# Mutations of an antibody Fv against holo-ACP synthase

The target was holo-ACP synthase from an unclassified Spiroplasma.

Target sequence: MNITNSKKMAVGVDIVENKRVKLRDRFIKRILSNNELNIFLMLLTKKRKIEFLAGRWACKEAIYKVVSKNFEFANIDIGYDENGTPIVQTKGLEAISVSISHEKKYTIAIAIL

Starting Fv, numbered sequentially along each chain: VH: QVQLVQSGAEVKKPGSSVKVSCKASGGKIRLLLISWVRQAPGQGLEWMGWIHRLFGATNYAQKFQGRVIITADESSNTAYMELNSLKSEDTAVYYCAKTPSFYKDSDSSDYYFGFDIWGQGTMVTVSS VL: DIVLTQTPLSLPVSLGDQASISCRSSQSVSFFGFSNQLHWYLQKPGQSPKLLIYKVSDRFSGVPDRFSGSGSGTDFTLKISRVEAEDLGVYFCSQVDITPTITFGAGTKLELK

In silico complex, binder last:
Amino acid sequence: MNITNSKKMAVGVDIVENKRVKLRDRFIKRILSNNELNIFLMLLTKKRKIEFLAGRWACKEAIYKVVSKNFEFANIDIGYDENGTPIVQTKGLEAISVSISHEKKYTIAIAIL
Amino acid sequence: QVQLVQSGAEVKKPGSSVKVSCKASGGKIRLLLISWVRQAPGQGLEWMGWIHRLFGATNYAQKFQGRVIITADESSNTAYMELNSLKSEDTAVYYCAKTPSFYKDSDSSDYYFGFDIWGQGTMVTVSS
Amino acid sequence: DIVLTQTPLSLPVSLGDQASISCRSSQSVSFFGFSNQLHWYLQKPGQSPKLLIYKVSDRFSGVPDRFSGSGSGTDFTLKISRVEAEDLGVYFCSQVDITPTITFGAGTKLELK
């Protein structure tokens, strides 16, 4: 067996019950970046707005678990690569990999650094 | 940089339909918010609706609801606007336009609902 | 839907003049600061509109600094400090509301007297 130097990876995971997500302006502004607010506006139904907000909330909670310093969630910008895969676009945090999954009642996100 | 190239001018009869194409290059249509805006001769600009394929977001201005269908085809990298039940007052230049992209390779600018790139326009004339 | 009222509808100038164009919104868009989504375009004869100013006051890439935008709430202004021949054409403001719907002003024609 070939033994090589391994890079220690930090992993964060978070789960959000969709029912806990309320579409209140103050909460939305705490979670979403300005760019994410523009995406949020384009989603026409309450159901899709809740799923998006739950996804970003879970994702930023997961990111918080892998980063060693505090940050405001609204300062984290999660965009997309050329294949439409979510990526962290915040300067200095681009190395964090994320994935978001939705079920009927729950949303889960993972962050890996 | 993204470019938007539209199909050629069309002459249509009242009651018919028109379908205008808008081919993107330098970016994937799936990741673009594509709007359709028209301008009757000598008149101002009128937003008709938009599509964003990745988000499954299609929205129409109330005036055009029921007559307009906006679609996007990822394989041809082309958006389409179809306007049905044409009338003479639908005679206009039809533009496609995009807002800044939501993906990393576009640029470092903010996202906003202003149209940074426009197609060249397609004249649609409706006459009997 | 909001209504954007531009004044004047026609603005005769001499080259080198200062020009000022007003855009008034029928209501303040207060959802997440979308009143900041007020944009200005120039359409020259026979051309597509081109973006000049986005988010009230930010100059788009390649736009000369003689163009400036200002305003808040329902009242917005585009100024040209010294009009050049290439500035002639029709100026449009636009804004997005929370529905969302994009609205344009009727246009202001900047023309030689």

All structures and binding effects described here were computed, and none was measured.

## VH p.Trp50Phe/p.Phe113His

This mutant was expected to be a far weaker binder than the starting design, which remained the reference. In CDR-H2, VH Phe50 lay against target Met42, which the tryptophan had only grazed. In CDR-H3, VH His113 kept Met42 but traded packing on Asn38 and Leu41 for a hydrogen bond to the Asn38 backbone. Lost hydrophobic cover on this helix may have contributed. (Residues without a VH or VL label belong to the target.)

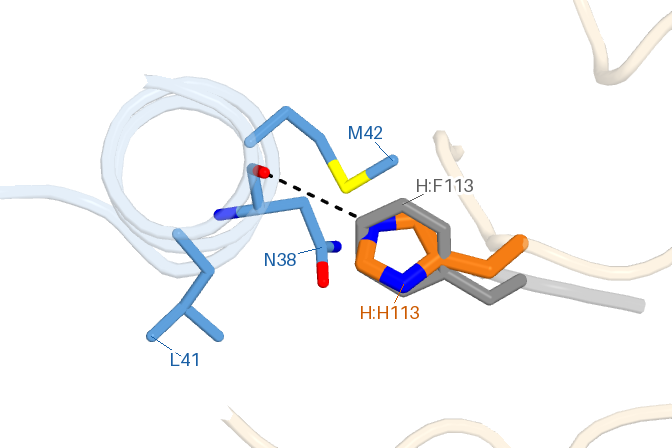
VH p.Phe113His beside Asn38, Leu41 and Met42, with the old side chain gray, the new one orange and target residues blue. Only one of the repeated predictions is pictured each time, with dashes for its possible hydrogen bonds; some don't hold up in repeat predictions, and the text doesn't count them.

## VH p.Phe55Pro/p.Asp110Glu and VL p.Phe31Tyr

A far weaker binder was expected, and the complex could not be modelled reliably. VH Phe55 (CDR-H2) had rested on Ile39, Met42 and Tyr80, and VL Phe31 (CDR-L1) on Leu41, while VH Asp110 (CDR-H3) only brushed Asn35. Proline removes the ring and constrains the backbone, making it a plausible but unisolated cause.

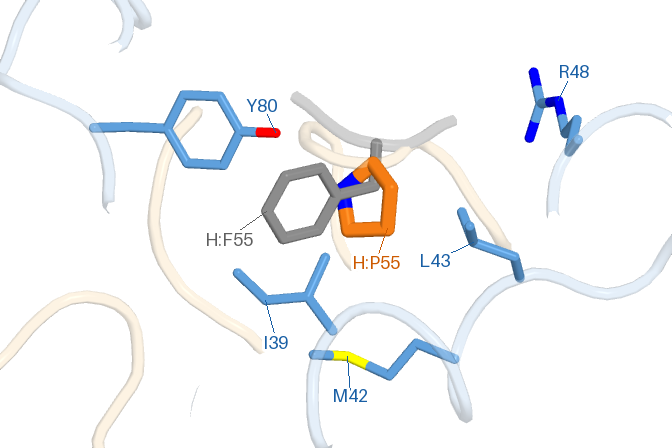
VH p.Phe55Pro with Ile39, Met42, Arg48 and Tyr80.

## VH p.Tyr103Glu and VL p.Ile98His

The pair was expected to make a much weaker binder, with no dependable pose. VH Tyr103 (CDR-H3) had packed against Tyr80 and Asp81, whereas VL Ile98 (CDR-L3) scarcely reached Leu41. Glutamate may have been repelled by Asp81 and Glu82.

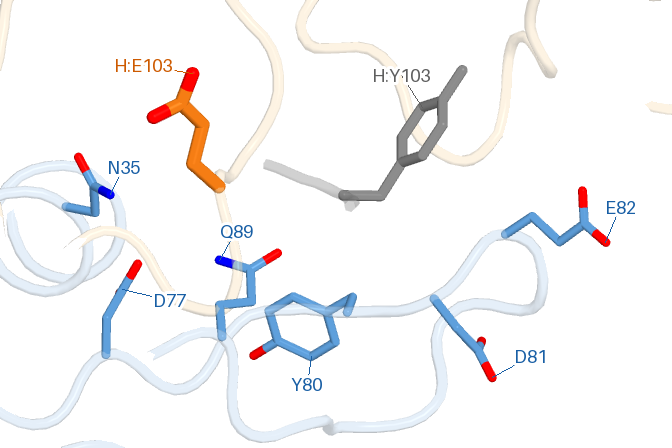
VH p.Tyr103Glu, superposed on the reference, near Tyr80, Asp81 and Glu82.

## VH p.Leu54Phe/p.Lys104Asn and VL p.Phe32Val

These mutations were expected to yield a far weaker binder, and its placement was uncertain. VH Leu54 (CDR-H2) had contacted Tyr80, and VH Lys104 (CDR-H3) had formed backbone hydrogen bonds with Tyr80 and Gln89. VL Phe32 (CDR-L1) had covered Asp25, Ile28, Lys29 and Leu37, a patch perhaps too broad for valine. The three effects could not be separated.

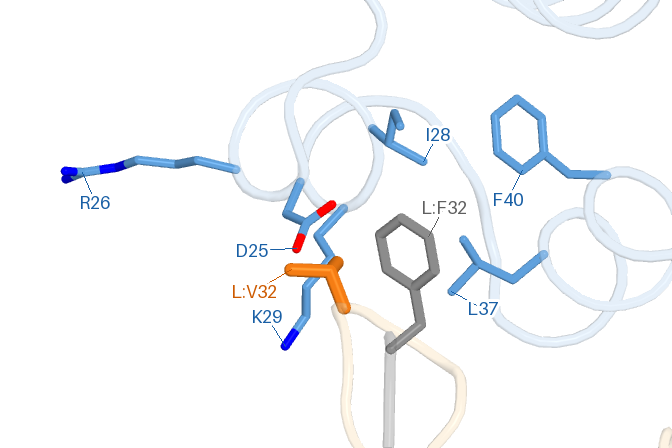
VL p.Phe32Val, superposed on the reference, near Asp25, Ile28, Lys29 and Leu37.

## VH p.Leu33Tyr and VL p.Phe32Leu/p.Ile98Asp

The expectation was a much weaker binder. VH Tyr33 (CDR-H1) still contacted Met42, but VH His52, Phe55 and Ala57 no longer did, suggesting crowding by the larger ring. VL Leu32 kept Asp25 and Leu37, lost Ile28 and met Lys29 through a backbone hydrogen bond. VL Asp98 made no lasting contact. No single cause was established.

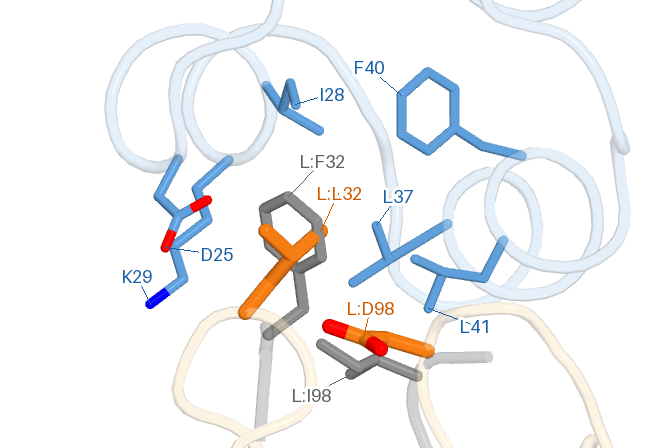
VL p.Phe32Leu/p.Ile98Asp with Asp25, Ile28, Lys29, Leu37 and Leu41.

## VL p.Pro100Trp

This CDR-L3 mutant was expected to be a far weaker binder. Tryptophan retained the proline's contact with Leu41, hydrogen-bonded to its backbone and reached Met42. However, VH His52 lost Met42, VH Asn59 lost Leu44, and VH Lys28 lost its bond to Glu82. The bulky indole may have displaced the neighbouring loops.

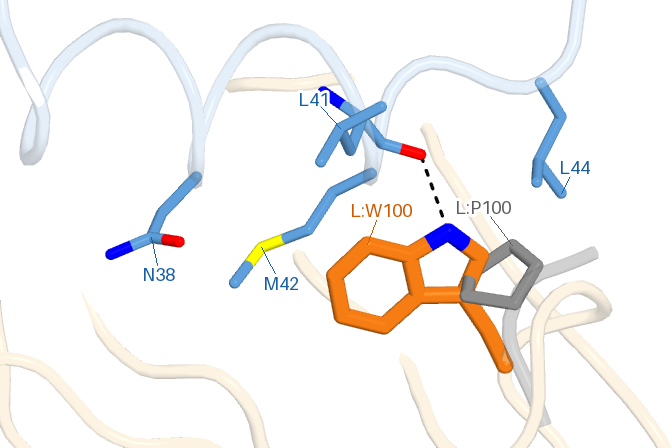
VL p.Pro100Trp with Leu41, Met42 and Leu44.

## VH p.Phe55Tyr

One added hydroxyl gave what was expected to be a far weaker binder, without a credible pose. The phenylalanine had nestled among Ile39, Met42 and Tyr80, where a polar group might lack room or a hydrogen-bond partner.

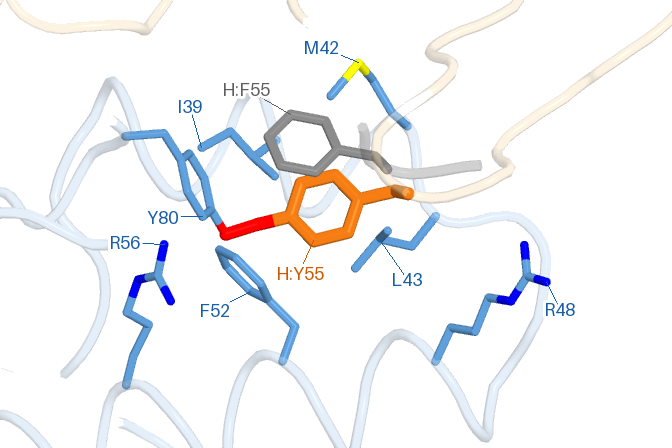
VH p.Phe55Tyr among Ile39, Met42, Leu43 and Tyr80.

## VH p.Phe55Gln/p.Tyr111His and VL p.Gln37Gly

A much weaker binder was expected here, and no reliable complex emerged. Glutamine brought polarity to the hydrophobic site of VH Phe55, while glycine removed the CDR-L1 side chain that had hydrogen-bonded to Asn38. VH Tyr111 (CDR-H3) had made backbone hydrogen bonds with Asn35 and Asn38. Any of the changes could have mattered.

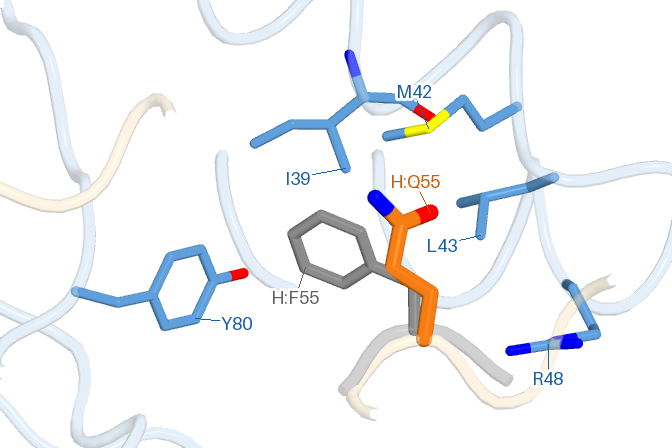
VH p.Phe55Gln, superposed on the reference, near Ile39, Met42 and Tyr80.

## VH p.Phe102Leu/p.Tyr112Met

Together, these CDR-H3 mutations were expected to produce a far weaker binder, whose pose was unresolved. VH Phe102 had packed against Ile39 and Met42, which leucine might cover less fully. VH Tyr112 had hardly met Asn38, although it could have supported the loop.

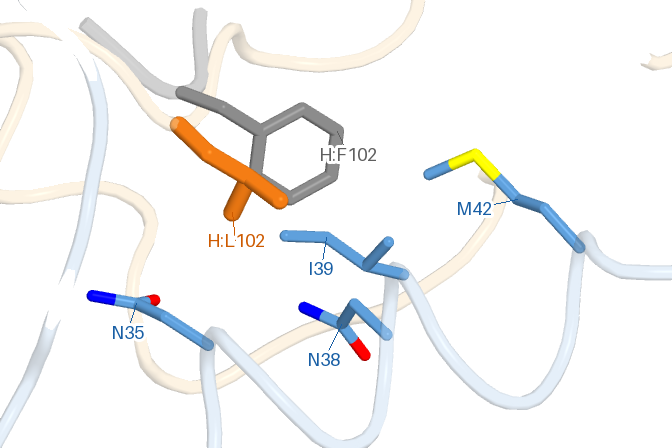
VH p.Phe102Leu with Asn38, Ile39 and Met42.

## VH p.Ala57Ser

This CDR-H2 mutant was expected to be a stronger binder and became the reference. Serine preserved the alanine's packing on Met42 and added a hydrogen bond to its backbone, probably helping by satisfying a polar group with little added bulk. Elsewhere, VL Pro100 gained Leu44 and VH Lys104 lost its bond to Gln89.

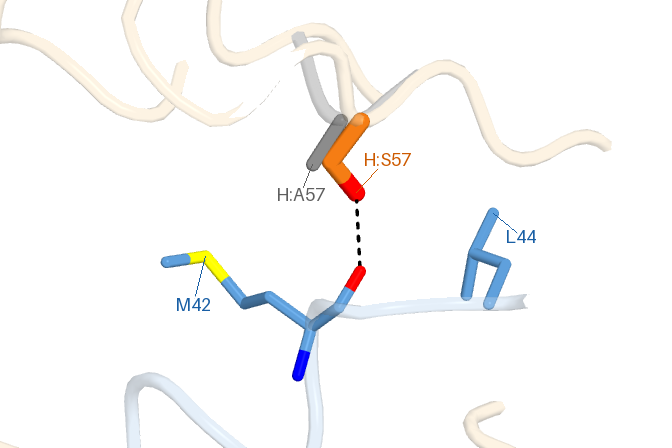
VH p.Ala57Ser with Met42 and Leu44.

## VH p.Gly56Gln and VL p.Phe32Ile

Added to VH Ser57, the pair was expected to give a stronger binder, and both were carried into the new reference. In CDR-H2, VH Gln56 laid its side chain against Arg48, replacing the glycine's backbone hydrogen bond. VL Ile32 lost Phe40 but held Asp25, Ile28, Lys29 and Leu37, so that patch apparently did not require a ring. Neither mutation was tested alone.

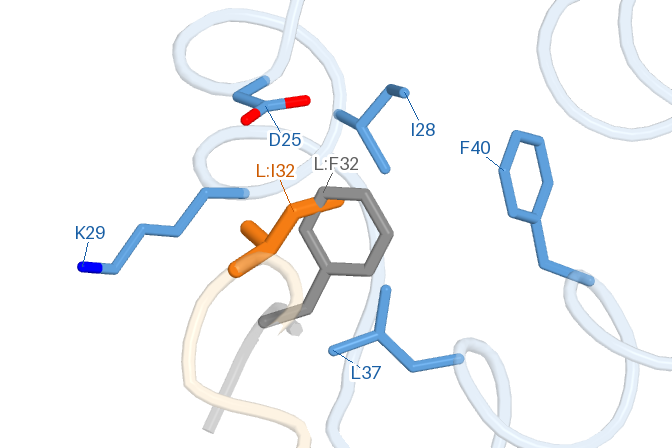
VL p.Phe32Ile with Asp25, Ile28, Lys29, Leu37 and Phe40.

## VH p.Phe55Leu

The mutant was expected to be about as strong a binder as the reference and was not adopted. Leucine kept Ile39, Met42 and Leu43 and made a backbone hydrogen bond with Arg48. It relinquished Tyr80, which VH Phe102 picked up. Nonpolar packing therefore seemed more important here than aromaticity.

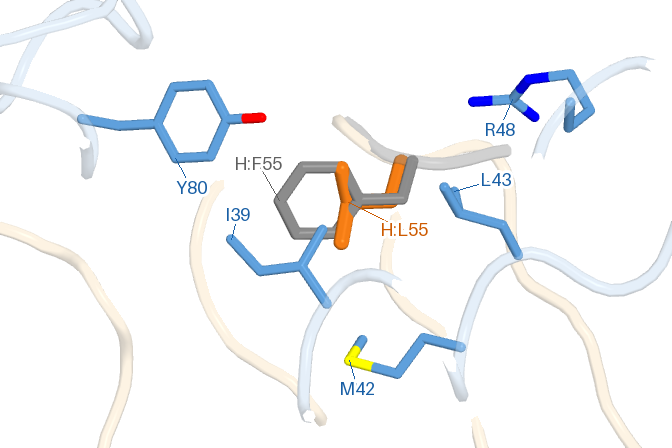
VH p.Phe55Leu with Ile39, Met42, Leu43, Arg48 and Tyr80.

## VH p.Arg30Leu/p.Ser109Gly

Neither a stronger nor a weaker binder was expected, so the reference stood. VH Arg30 (CDR-H1) had hydrogen-bonded to the Asn83 backbone, and VH Ser109 (CDR-H3) had made a backbone bond with Asn35. Their replacements only skimmed the target, suggesting that both bonds were dispensable.

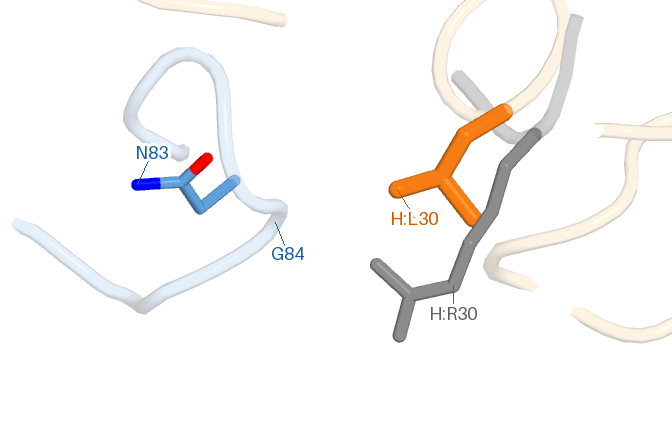
VH p.Arg30Leu with Asn83 and Gly84.

## VH p.Leu33Arg/p.Ser57Arg and VL p.Ile98Leu

This combination was expected to be a far weaker binder and could not be placed with confidence. VH Leu33 and Ser57 had both pressed against Met42, where long, charged arginines would probably fit poorly, particularly with Arg48 nearby. VL Ile98 had been peripheral to Leu41.

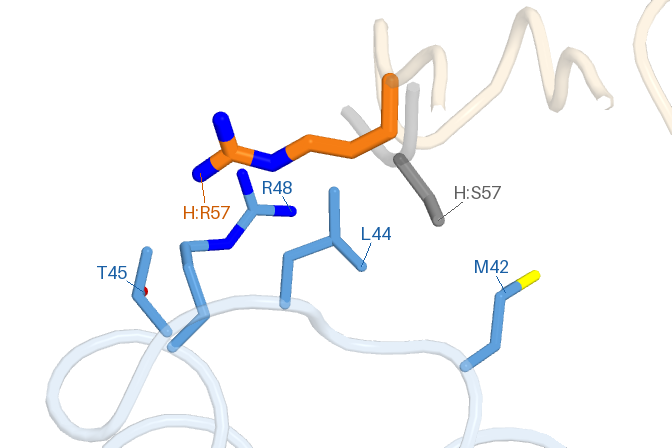
VH p.Ser57Arg with Met42, Leu44 and Arg48.

## VL p.Ile98Ala

A binder of essentially unchanged strength was expected, and the reference was retained. Like isoleucine, alanine made only glancing contact with Leu41, implying that this side chain contributed little.

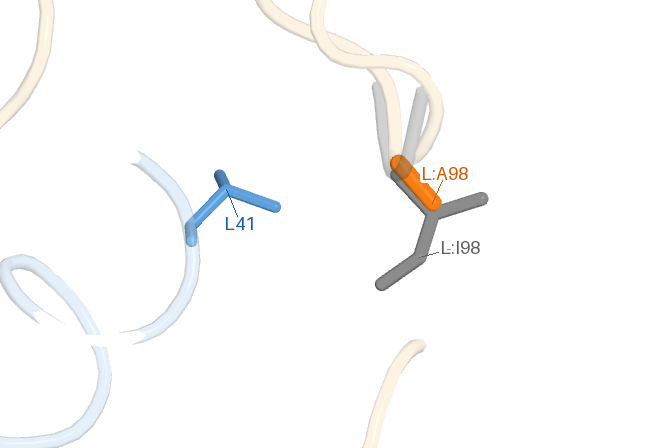
VL p.Ile98Ala beside Leu41.

## VH p.Arg30Ala/p.Tyr103Arg and VL p.Ile32Leu

The triple mutant was expected to be a stronger binder and became the reference. VH Arg103 kept the tyrosine's packing on Asp81 and formed a salt bridge with Glu82. VH Ala30 gave up the Asn83 bond, while VL Leu32 preserved the isoleucine's contacts. VH Phe102 and Lys104 gained backbone bonds with Gln89, although the latter lost its bond to Tyr80. Charge complementarity was a plausible explanation, consistent with the earlier glutamate mutant, but was not isolated.

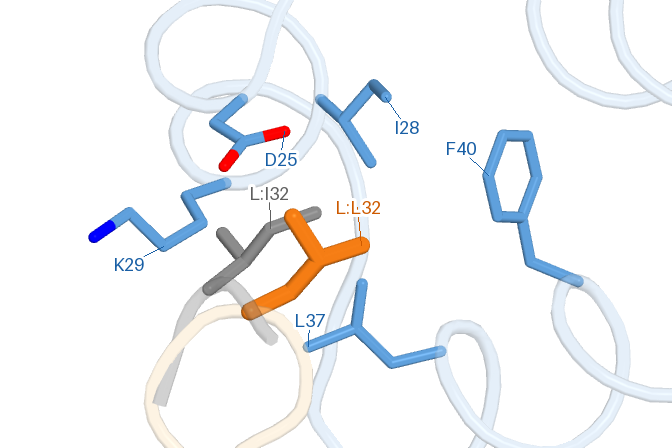
VL p.Ile32Leu with Asp25, Ile28, Lys29 and Leu37.

## VH p.Ser57Met/p.Asp110Asn

These mutations were expected to give a far weaker binder and were discarded. VH Met57 reached Leu43, Leu44 and Arg48 but lost both the serine's packing and its hydrogen bond at Met42, while VH Gln56 lost Arg48. VH Asn110 lacked even the aspartate's marginal contacts with Asn34 and Asn35. Excess bulk at VH position 57 was a possible cause.

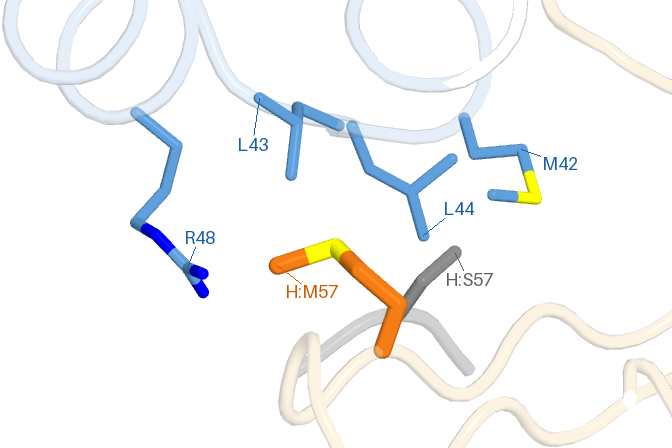
VH p.Ser57Met with Met42, Leu43, Leu44 and Arg48.

## The resulting design and the target's preferences

The best design carried VH p.Arg30Ala/p.Gly56Gln/p.Ala57Ser/p.Tyr103Arg and VL p.Phe32Leu. It was expected to be a far stronger binder than the starting Fv, and its interface was modelled with confidence.

Final sequence: VH: QVQLVQSGAEVKKPGSSVKVSCKASGGKIALLLISWVRQAPGQGLEWMGWIHRLFQSTNYAQKFQGRVIITADESSNTAYMELNSLKSEDTAVYYCAKTPSFRKDSDSSDYYFGFDIWGQGTMVTVSS VL: DIVLTQTPLSLPVSLGDQASISCRSSQSVSFLGFSNQLHWYLQKPGQSPKLLIYKVSDRFSGVPDRFSGSGSGTDFTLKISRVEAEDLGVYFCSQVDITPTITFGAGTKLELK

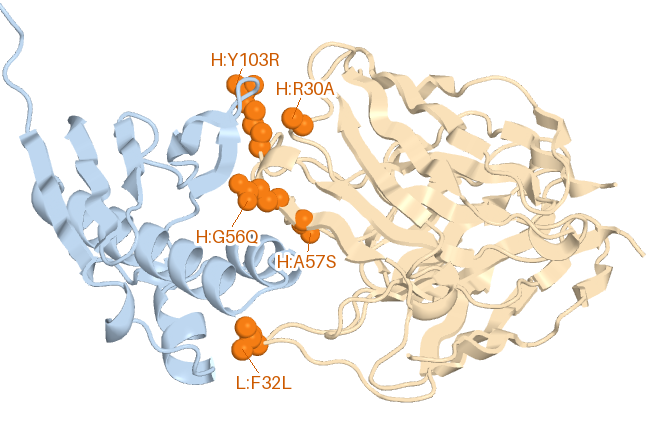
The final complex, with the target pale blue, the binder pale orange and side chains differing from the start as orange spheres.

The predictions favored close, largely nonpolar packing around Ile39, Leu41 and Met42. This came from phenylalanine or leucine at VH 55, together with VH Leu33, Phe102 and Phe113 and VL Phe31 and Pro100. Leucine or isoleucine at VL 32 sufficed for the patch around Ile28 and Leu37.

Among polar contacts, the best-supported gain was a small hydrogen-bond donor at VH 57, facing the Met42 backbone. Glutamine at VH 56 against Arg48 and arginine at VH 103 against Glu82 were favored only within combinations. VL Gln37 bonded to Asn38, and VH Lys104 paired with Asp77, whereas VH Arg30 and VL Ile98 appeared expendable.

The predictions argued most directly against tyrosine at VH 55 and tryptophan at VL 100. Less certainly, they disfavored long side chains at VH 33 and 57, smaller replacements at VH 102 and 113, and negative charge facing Asp81 and Glu82.